# Fitting a minibinder to the helices and loop of an NADH dehydrogenase subunit

A tryptophan on a target helix offers a binder both a broad aromatic surface and a hydrogen-bonding partner. It shares the site with leucines, methionines and a loop rich in ring-shaped side chains. The target is NADH dehydrogenase [ubiquinone] 1 beta subcomplex subunit 7 from Chytridiomycetes, possibly just one domain of it.

Target sequence: MYITEKELEKHQIPLHWRDYCSHLLPALMECQKKNNYAPWKCEEERLTWMKCQYDDHMRRMKIAERERKSAELQKLKQQDADE

Starting minibinder, 85 residues: PSAEEMLEMMLDSLDELLEEVEDEEEFKRIGQQAQLGAGLAIAIMAHQEAEETGEDAEEIAEELSEKFNKIFNEIWKRHMKRLNH

This is the structural model for those sequences.
């Protein structure tokens, strides 16, 4: 687990962030298939999937905000250098 | 629009899409995809609403999830009756 965090920090855009929740899909999809895709079934598996999707979205928003702030600071530095 | 209004619009569009589906297995696949995609859609809507209102995004997401489940269950049941009659 900590090795995965090191690789994540090493690469600015971690490869697995797009597949962050994919490990939850087999259990959820198998449960849905067993229950004829009834939406009131597999609630625990679906909530776990939805929680992961929420966490991943918040993580992605934090990364985007850091990138936006970094780009804004670089613009300010460039403006000062041109004076 | 508010997060609740965006969710209702999304569910109305889904309801219209499902009306055109005549195959039960295709209906089940589309329903599964909607359930899988709802988590991300709700997260986006909840985050946007939280930024506008100052309310807690996680609490908004929980409220939207409950509303999605209630309305989607009604939509699913209605169309399953249509397809099996």
């Amino acid at each position: 687990m900590y090795i995965t965090e090191k690789e994540l920090e090493k690469h600015q855009i971690p490869l697995h962030w797009r597949d962050y929740c994919s490990h939850l899909l087999p259990a959820l999809m198998e449960c849905q298939k067993k229950n004829n895709y009834a939406p009131w079934k597999c609630e625990e598996e679906r909530l776990t999937w939805m929680k992961c999707q929420y966490d991943d979205h918040m993580r992605r928003m934090k990364i985007a905000e850091r990138e936006r702030k970094s780009a804004e600071l670089q613009k300010l530095k460039q403006q000062d250098a041109d004076e | 629009p508010s997060a609740e209004e965006m969710l209702e619009m999304m569910l109305d569009s889904l309801d219209e899409l499902l009306e055109e589906v005549e195959d039960e297995e295709e209906f089940k696949r589309i329903g599964q995809q909607a359930q899988l995609g709802a988590g991300l859609a709700i997260a986006i809507m909840a985050h946007q609403e939280a930024e506008e209102t100052g309310e807690d995004a996680e609490e908004i997401a929980e409220e939207l999830s409950e509303k999605f489940n209630k309305i989607f269950n009604e939509i699913w049941k209605r169309h399953m009756k249509r397809l099996n009659h």

All structures and binding outcomes here come from computation, and none is measured. Each trial makes one or more replacements in the parent, meaning the best design so far, and replacement positions always refer to the binder.

At the start, the binder's second helix places L36 against that tryptophan, target W49, and H47 against target M58 and M61. Its third helix rests W76 on the target loop that runs from N36 to W40.

## The surface around target W49

Trial 1 makes Q to L at position 35, L to K at position 36, E to K at position 58 and S to E at position 65. Applied to the parent, the set is predicted to disfavor binding and is dropped. In the parent, binder L36 nestles against target L25, L28 and W49, and binder Q35 meets target P39. The variant has no reliable placement, so the cost of putting lysine's charge among nonpolar groups is only one possible explanation.

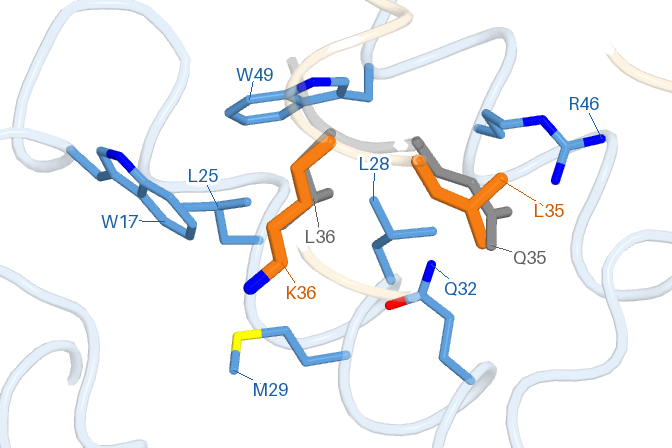
L to K at position 36 and Q to L at position 35 near target L25, L28 and W49, with old side chains gray, new ones orange and target residues blue. The close-ups each come from a single predicted structure, whose polar contacts are dashed; the text goes by what most predictions agree on, which may be fewer bonds.

Trial 2 pairs K to H at position 28 with G to Y at position 39. According to the structural model, the pair decreases binding, and the parent stays. Binder K28 lies against target N36 and Y37, while binder G39 grazes target M50 and Q53. Tyrosine may be too large for the space beside glycine, but the new arrangement is too uncertain to tell.

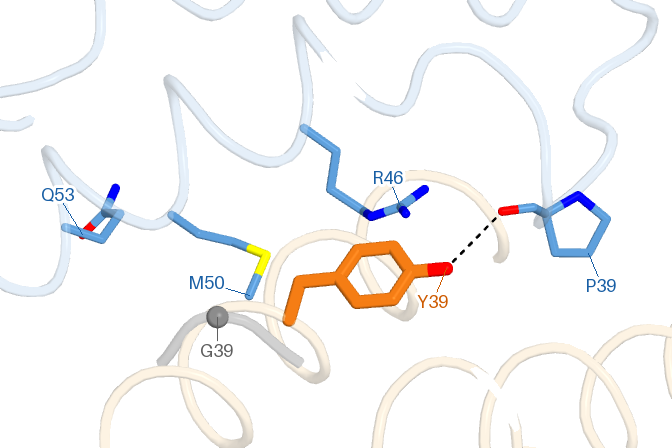
G to Y at position 39, with target R46, M50 and Q53.

In trial 3, Q to V at position 32 and L to F at position 36 yield a binder predicted to be looser, so neither is kept. Valine cannot reproduce the side-chain hydrogen bond from binder Q32 to target Q32, and a rigid phenyl ring may fit poorly in leucine's place. Both ideas are inferences from the parent, since the variant's position on the target is unresolved.

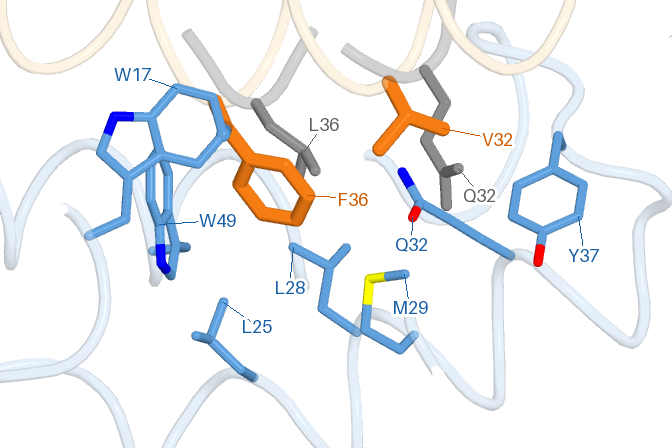
L to F at position 36 and Q to V at position 32, with target L28, Q32, Y37 and W49.

Trial 4 applies L to I at position 36, which is predicted to be binding-neutral and is not retained. Isoleucine keeps the packing on target L25 and W49 and the backbone hydrogen bond to W49, while trading target L28 for W17 and M29. This patch appears to accept a differently branched aliphatic side chain of the same size.

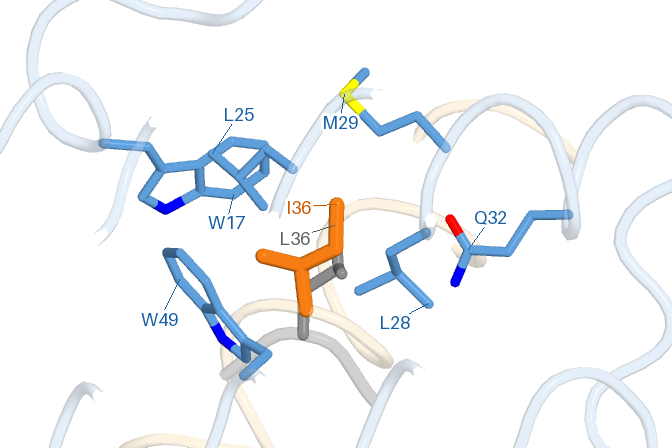
L to I at position 36, with target W17, L25, L28, M29 and W49.

## The helical face around target M50

Trial 5 makes K to Y at position 28 and S to Y at position 65. In the model, binding is essentially unaffected, and the parent stands. Binder Y28 meets target N36 and Y37 just as lysine does. Binder Y65 covers target L47 and M50, where serine only brushes M50. Binder Q35 gains a hydrogen bond to target Q32, while binder Q32 stops packing on it. Added contact does not necessarily improve a design.

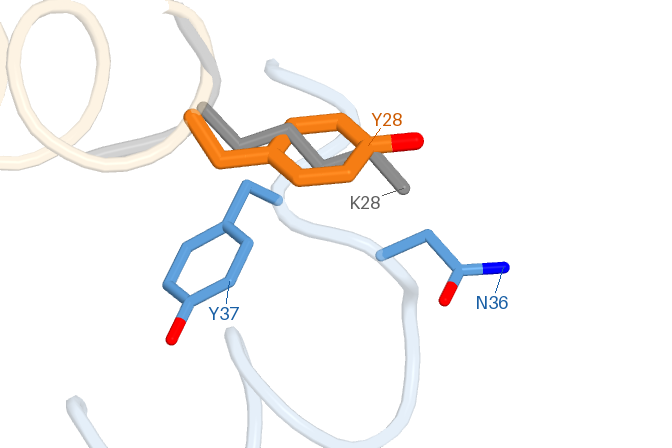
K to Y at position 28, with target N36 and Y37.

In trial 6, A to P at position 57 and A to W at position 61 yield a binder predicted to be far tighter, which becomes the parent. Both alanines scarcely reach target Y54. Now binder P57 meets target M58, and binder W61 spreads across target L47, M50, K51 and Y54. A broad indole ring suits these nonpolar surfaces, including the hydrocarbon stem of lysine. Covering them plausibly explains the gain, though the trial does not separate the two replacements.

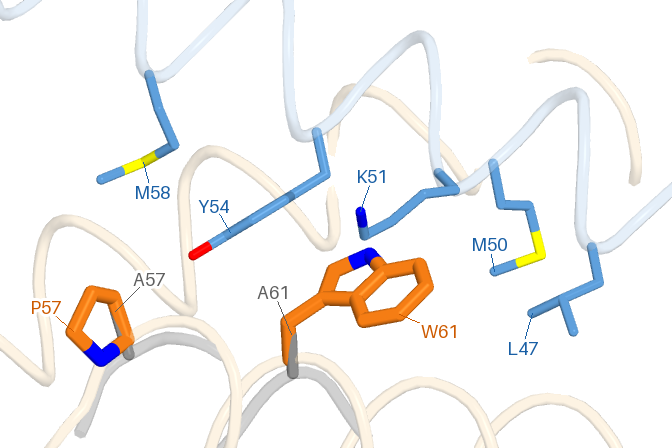
A to W at position 61 and A to P at position 57, with target L47, M50, K51, Y54 and M58.

Applied to this parent in trial 7, S to V at position 65 favors predicted binding and is carried forward. Valine packs against target M50, giving its nonpolar side chain a better chemical match than serine's hydroxyl, and binder N69 gains a hydrogen bond to target R46. Tyrosine also reaches M50 in trial 5 without a net benefit, so compact shape or the changed surroundings may matter.

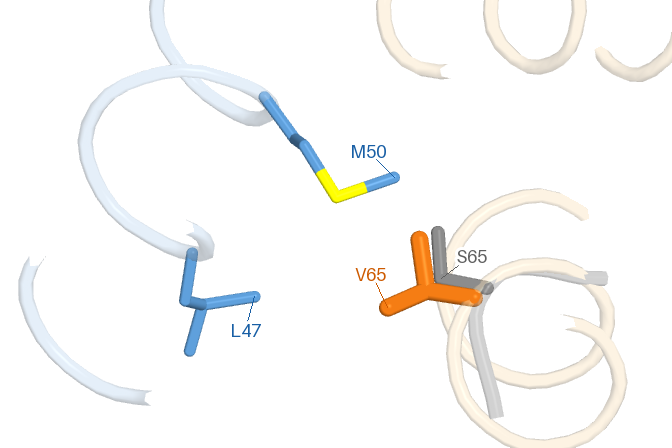
S to V at position 65, with target L47 and M50.

## The target loop and the middle of the binder's second helix

Trial 8 combines Q to N at position 32, H to F at position 47, P to E at position 57 and W to F at position 76. According to the model, binding decreases sharply, and the set is discarded. No dependable bound structure emerges. The shorter asparagine might miss target Q32, glutamate might suit target M58 poorly, and phenylalanine might cover less of the loop, but the cause is not isolated.

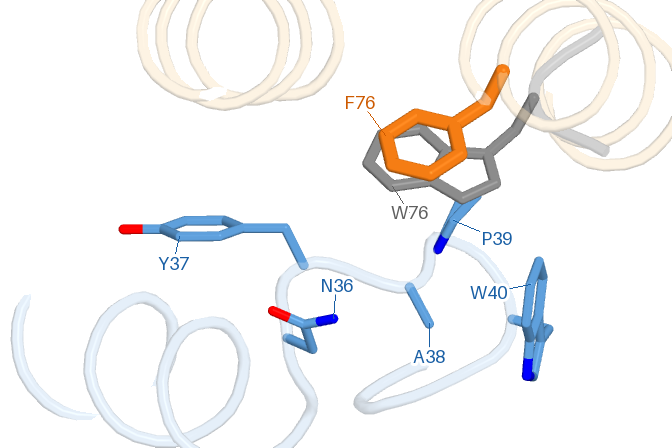
W to F at position 76, with the target loop from N36 to W40.

In trial 9, Q to E at position 33 and W to Y at position 76 yield a binder computed to be about equivalent to the parent, which stays. Either residue at position 33 only skims target W17. Binder Y76 keeps the packing on target P39 and W40 and exchanges that on Y37 and A38 for a hydrogen bond to the Y37 backbone. Binder Q35 loses its own bond to that backbone, so gains and losses may cancel.

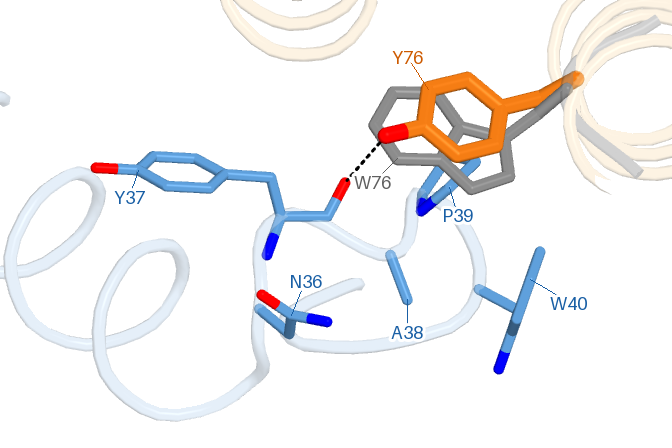
W to Y at position 76, with target Y37, A38, P39 and W40.

Trial 10 makes Q to W at position 32, G to I at position 39, A to T at position 43 and P to Y at position 57. Together they strongly disfavor predicted binding and are dropped. Binder W32 lies on target L28, M29, Q32 and Y37, and binder I39 on target R46, W49 and M50. Position 43 loses target Y54, while position 57 shifts onto it from M58. Hydrogen bonds vanish from binder positions 32 and 35 to target Q32, from binder Q35 to the target Y37 backbone, and between binder L36 and target W49. The added bulk seems to displace well-matched polar contacts.

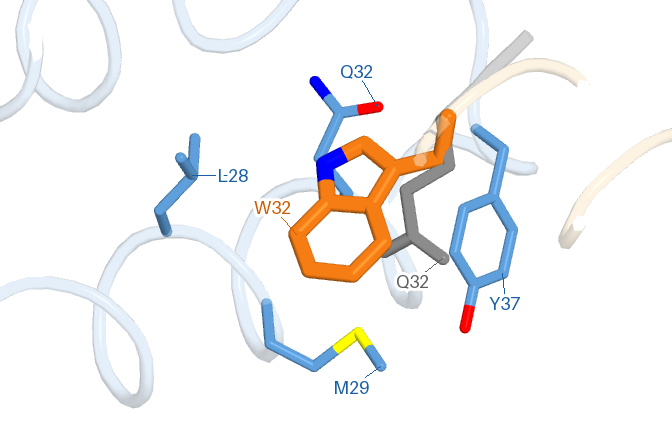
Q to W at position 32, with target L28, M29, Q32 and Y37.

Trial 11 makes G to P at position 39. By the model's account, this leaves binding about the same, and it is not kept. Proline settles against target W49, M50 and Q53, which glycine hardly engages. However, binder L40 loses its backbone hydrogen bond to target Q53 and binder W61 leaves target L47, perhaps offsetting the new packing.

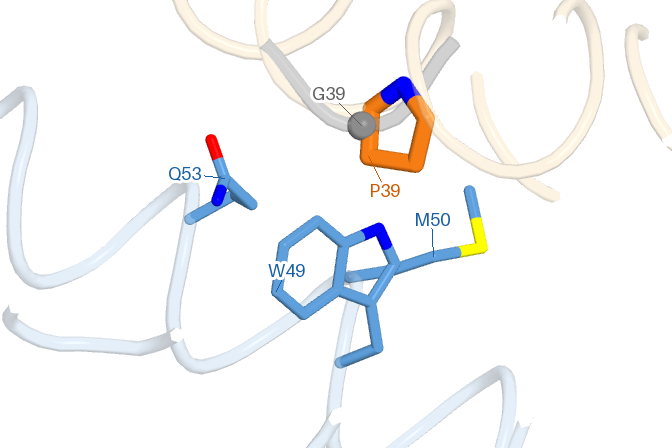
G to P at position 39, with target W49, M50 and Q53.

In trial 12, W to Y at position 76 alone yields a binder expected to match the parent, which again remains. The smaller ring gives up packing on target Y37 and A38, holds on to P39 and W40, and hydrogen-bonds to the Y37 backbone. This looks like an even trade of surface for polar contact.

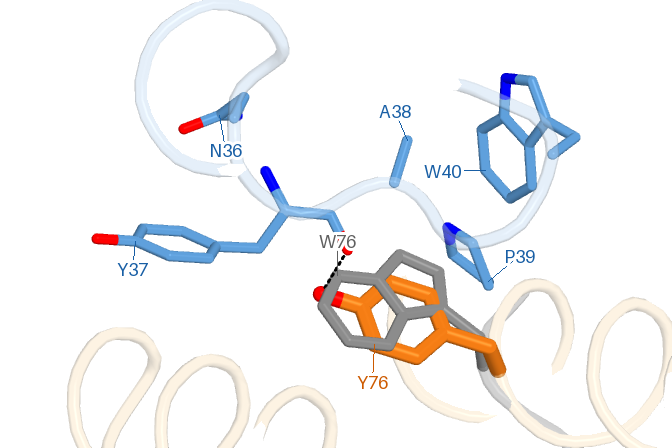
W to Y at position 76, beside target residues N36 through W40.

Trial 13 brings together G to M at position 31, G to P at position 39, F to L at position 72 and W to Y at position 76. Applied to the parent, they are predicted to favor binding, and all are carried forward. Binder M31 reaches target P39, whereas glycine has no steady contact, and binder L72 takes over phenylalanine's contact with the same proline. The binder's own P39 repeats the gains and losses of trial 11.

Binder Y76 now covers target Y37 through W40 and hydrogen-bonds to the N36 backbone. Binder K28 gains packing and a hydrogen bond with target N36, and binder E58 forms a salt bridge with target K51, although binder N73 leaves target P39. Because the replacements at 39 and 76 are each neutral alone, the benefit may come from 31, from 72 or from the combination.

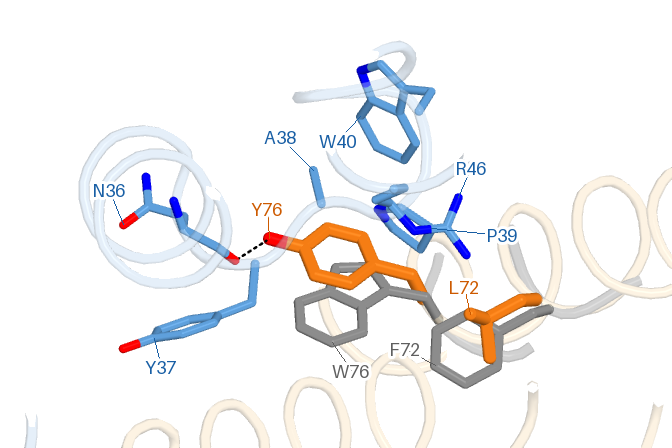
W to Y at position 76 and F to L at position 72, with target N36 through W40 and R46.

Trial 14 makes F to L at position 27 and L to F at position 72. The model has binding decrease, so the parent is unchanged. Position 27 has no steady target contact either way, and position 72 still meets target P39. Binder N73 regains that proline, but binder Q35 loses both it and the bond to the target Y37 backbone, and binder K28 loses its bond to target N36. Either the larger ring or altered packing within the binder could unsettle the loop contacts.

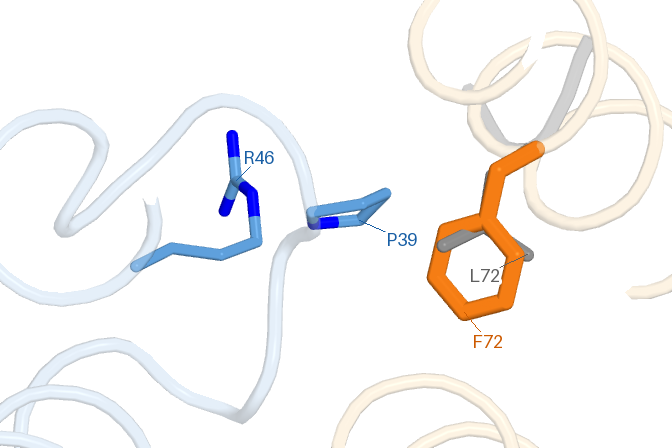
L to F at position 72, with target P39 and R46.

## Along the target helices

In trial 15, H to F at position 47 yields a binder of about the same predicted strength, and histidine stays. Phenylalanine keeps target H57, M58 and M61 and adds Y54. In apparent compensation, binder A43 leaves target H57, binder P57 leaves target M58, and binder E58 loses its salt bridge to target K51.

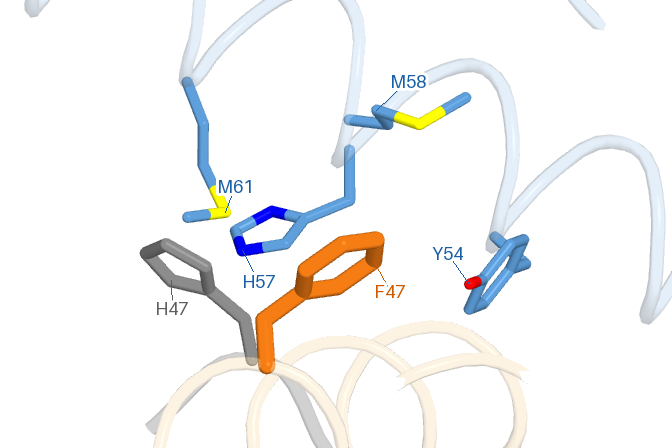
H to F at position 47, with target Y54, H57, M58 and M61.

Trial 16 applies M to K at position 31 and L to M at position 36. The pair is predicted to disfavor binding heavily and is discarded. Binder K31 lies on target Y37 instead of P39, while binder Y76 loses its packing on Y37 and binder K28 its packing on target N36. Binder M36 packs on target W49 in place of M29 and lacks the backbone hydrogen bond to W49. Either disturbance could account for the drop.

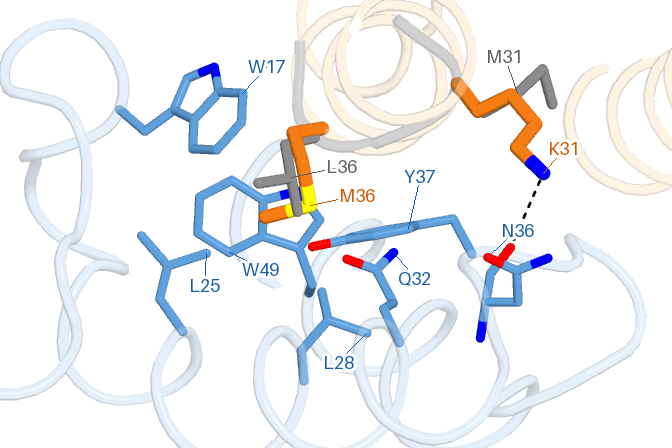
L to M at position 36 and M to K at position 31, with target W17, L25, L28, Y37 and W49.

Trial 17 makes W to A at position 61 and N to T at position 69. According to the model, they decrease binding, and neither is kept. Alanine retains target Y54 but loses M50 and K51, and threonine lacks asparagine's hydrogen bond to target R46. Binder H47 and P57 also lose some packing. The result fits a need for reach on this face, without showing which replacement costs more.

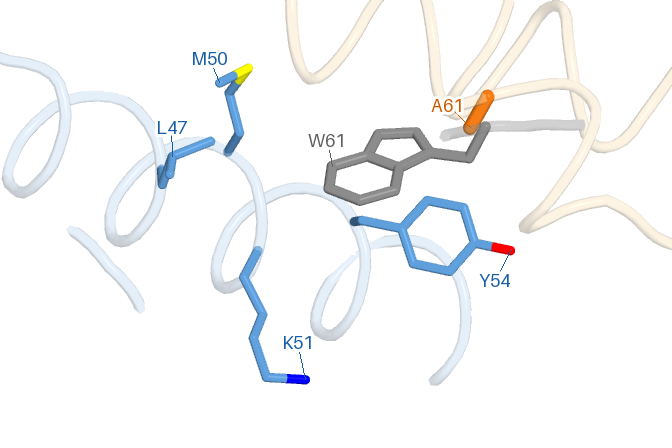
W to A at position 61, with target M50, K51 and Y54.

In trial 18, Q to K at position 32, P to Q at position 39, I to T at position 44 and N to I at position 73 yield a binder predicted to be far looser, so the parent stands. Binder K32 lacks the hydrogen bond to target Q32, binder Q39 misses target Q53, and binder T44 hardly reaches target H57. Binder L36 now packs on target W49 but loses its backbone bond there and its contact with L25. New packing, including binder I73 on target P39, apparently cannot compensate.

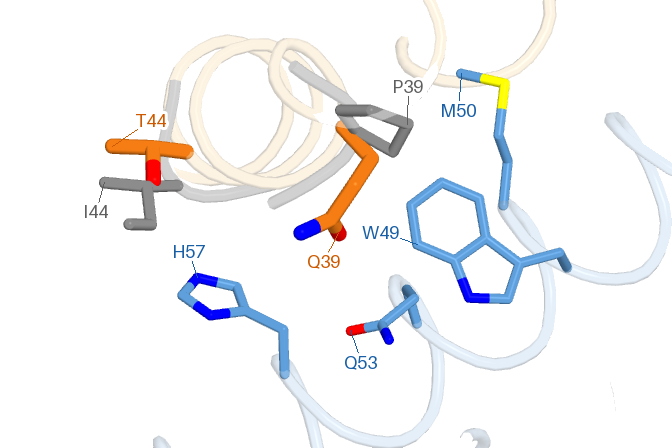
P to Q at position 39 and I to T at position 44, with target W49, M50, Q53 and H57.

## The whole interface

The best design comes from trial 13 and carries M31, P39, P57, W61, V65, L72 and Y76 as its replacements. Its interface is modelled with confidence, and its predicted binding is far better than that of the start.

Final sequence: PSAEEMLEMMLDSLDELLEEVEDEEEFKRIMQQAQLGAPLAIAIMAHQEAEETGEDPEEIWEELVEKFNKILNEIYKRHMKRLNH

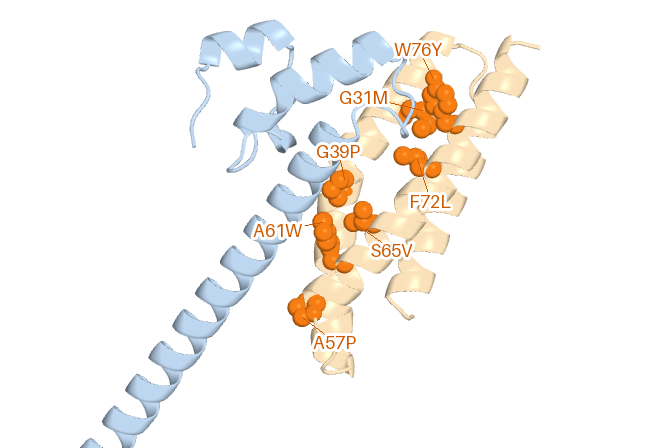
The final complex, with the target pale blue, the binder pale orange and side chains that differ from the start as orange spheres.

The predictions favor nonpolar cover for the target face from M50 to M58: a large aromatic at binder position 61, accompanied by proline at 57, and a compact valine at 65. At the target loop, they favor binder M31 and L72 around target P39 with an aromatic at 76, a combination that arrives together with proline at 39. Tryptophan and tyrosine both serve at 76, as do histidine and phenylalanine at 47.

They also favor leucine or isoleucine at binder position 36, with the backbone hydrogen bond to target W49 intact, and amide side chains at 32, 35 and 69 that bond to target Q32 and R46. The things to avoid are less certain, because they appear only in combined replacements: lysine at 31 or 36, phenylalanine or methionine at 36, side chains larger than proline at 39, alanine at 61, and giving up glutamine at 32.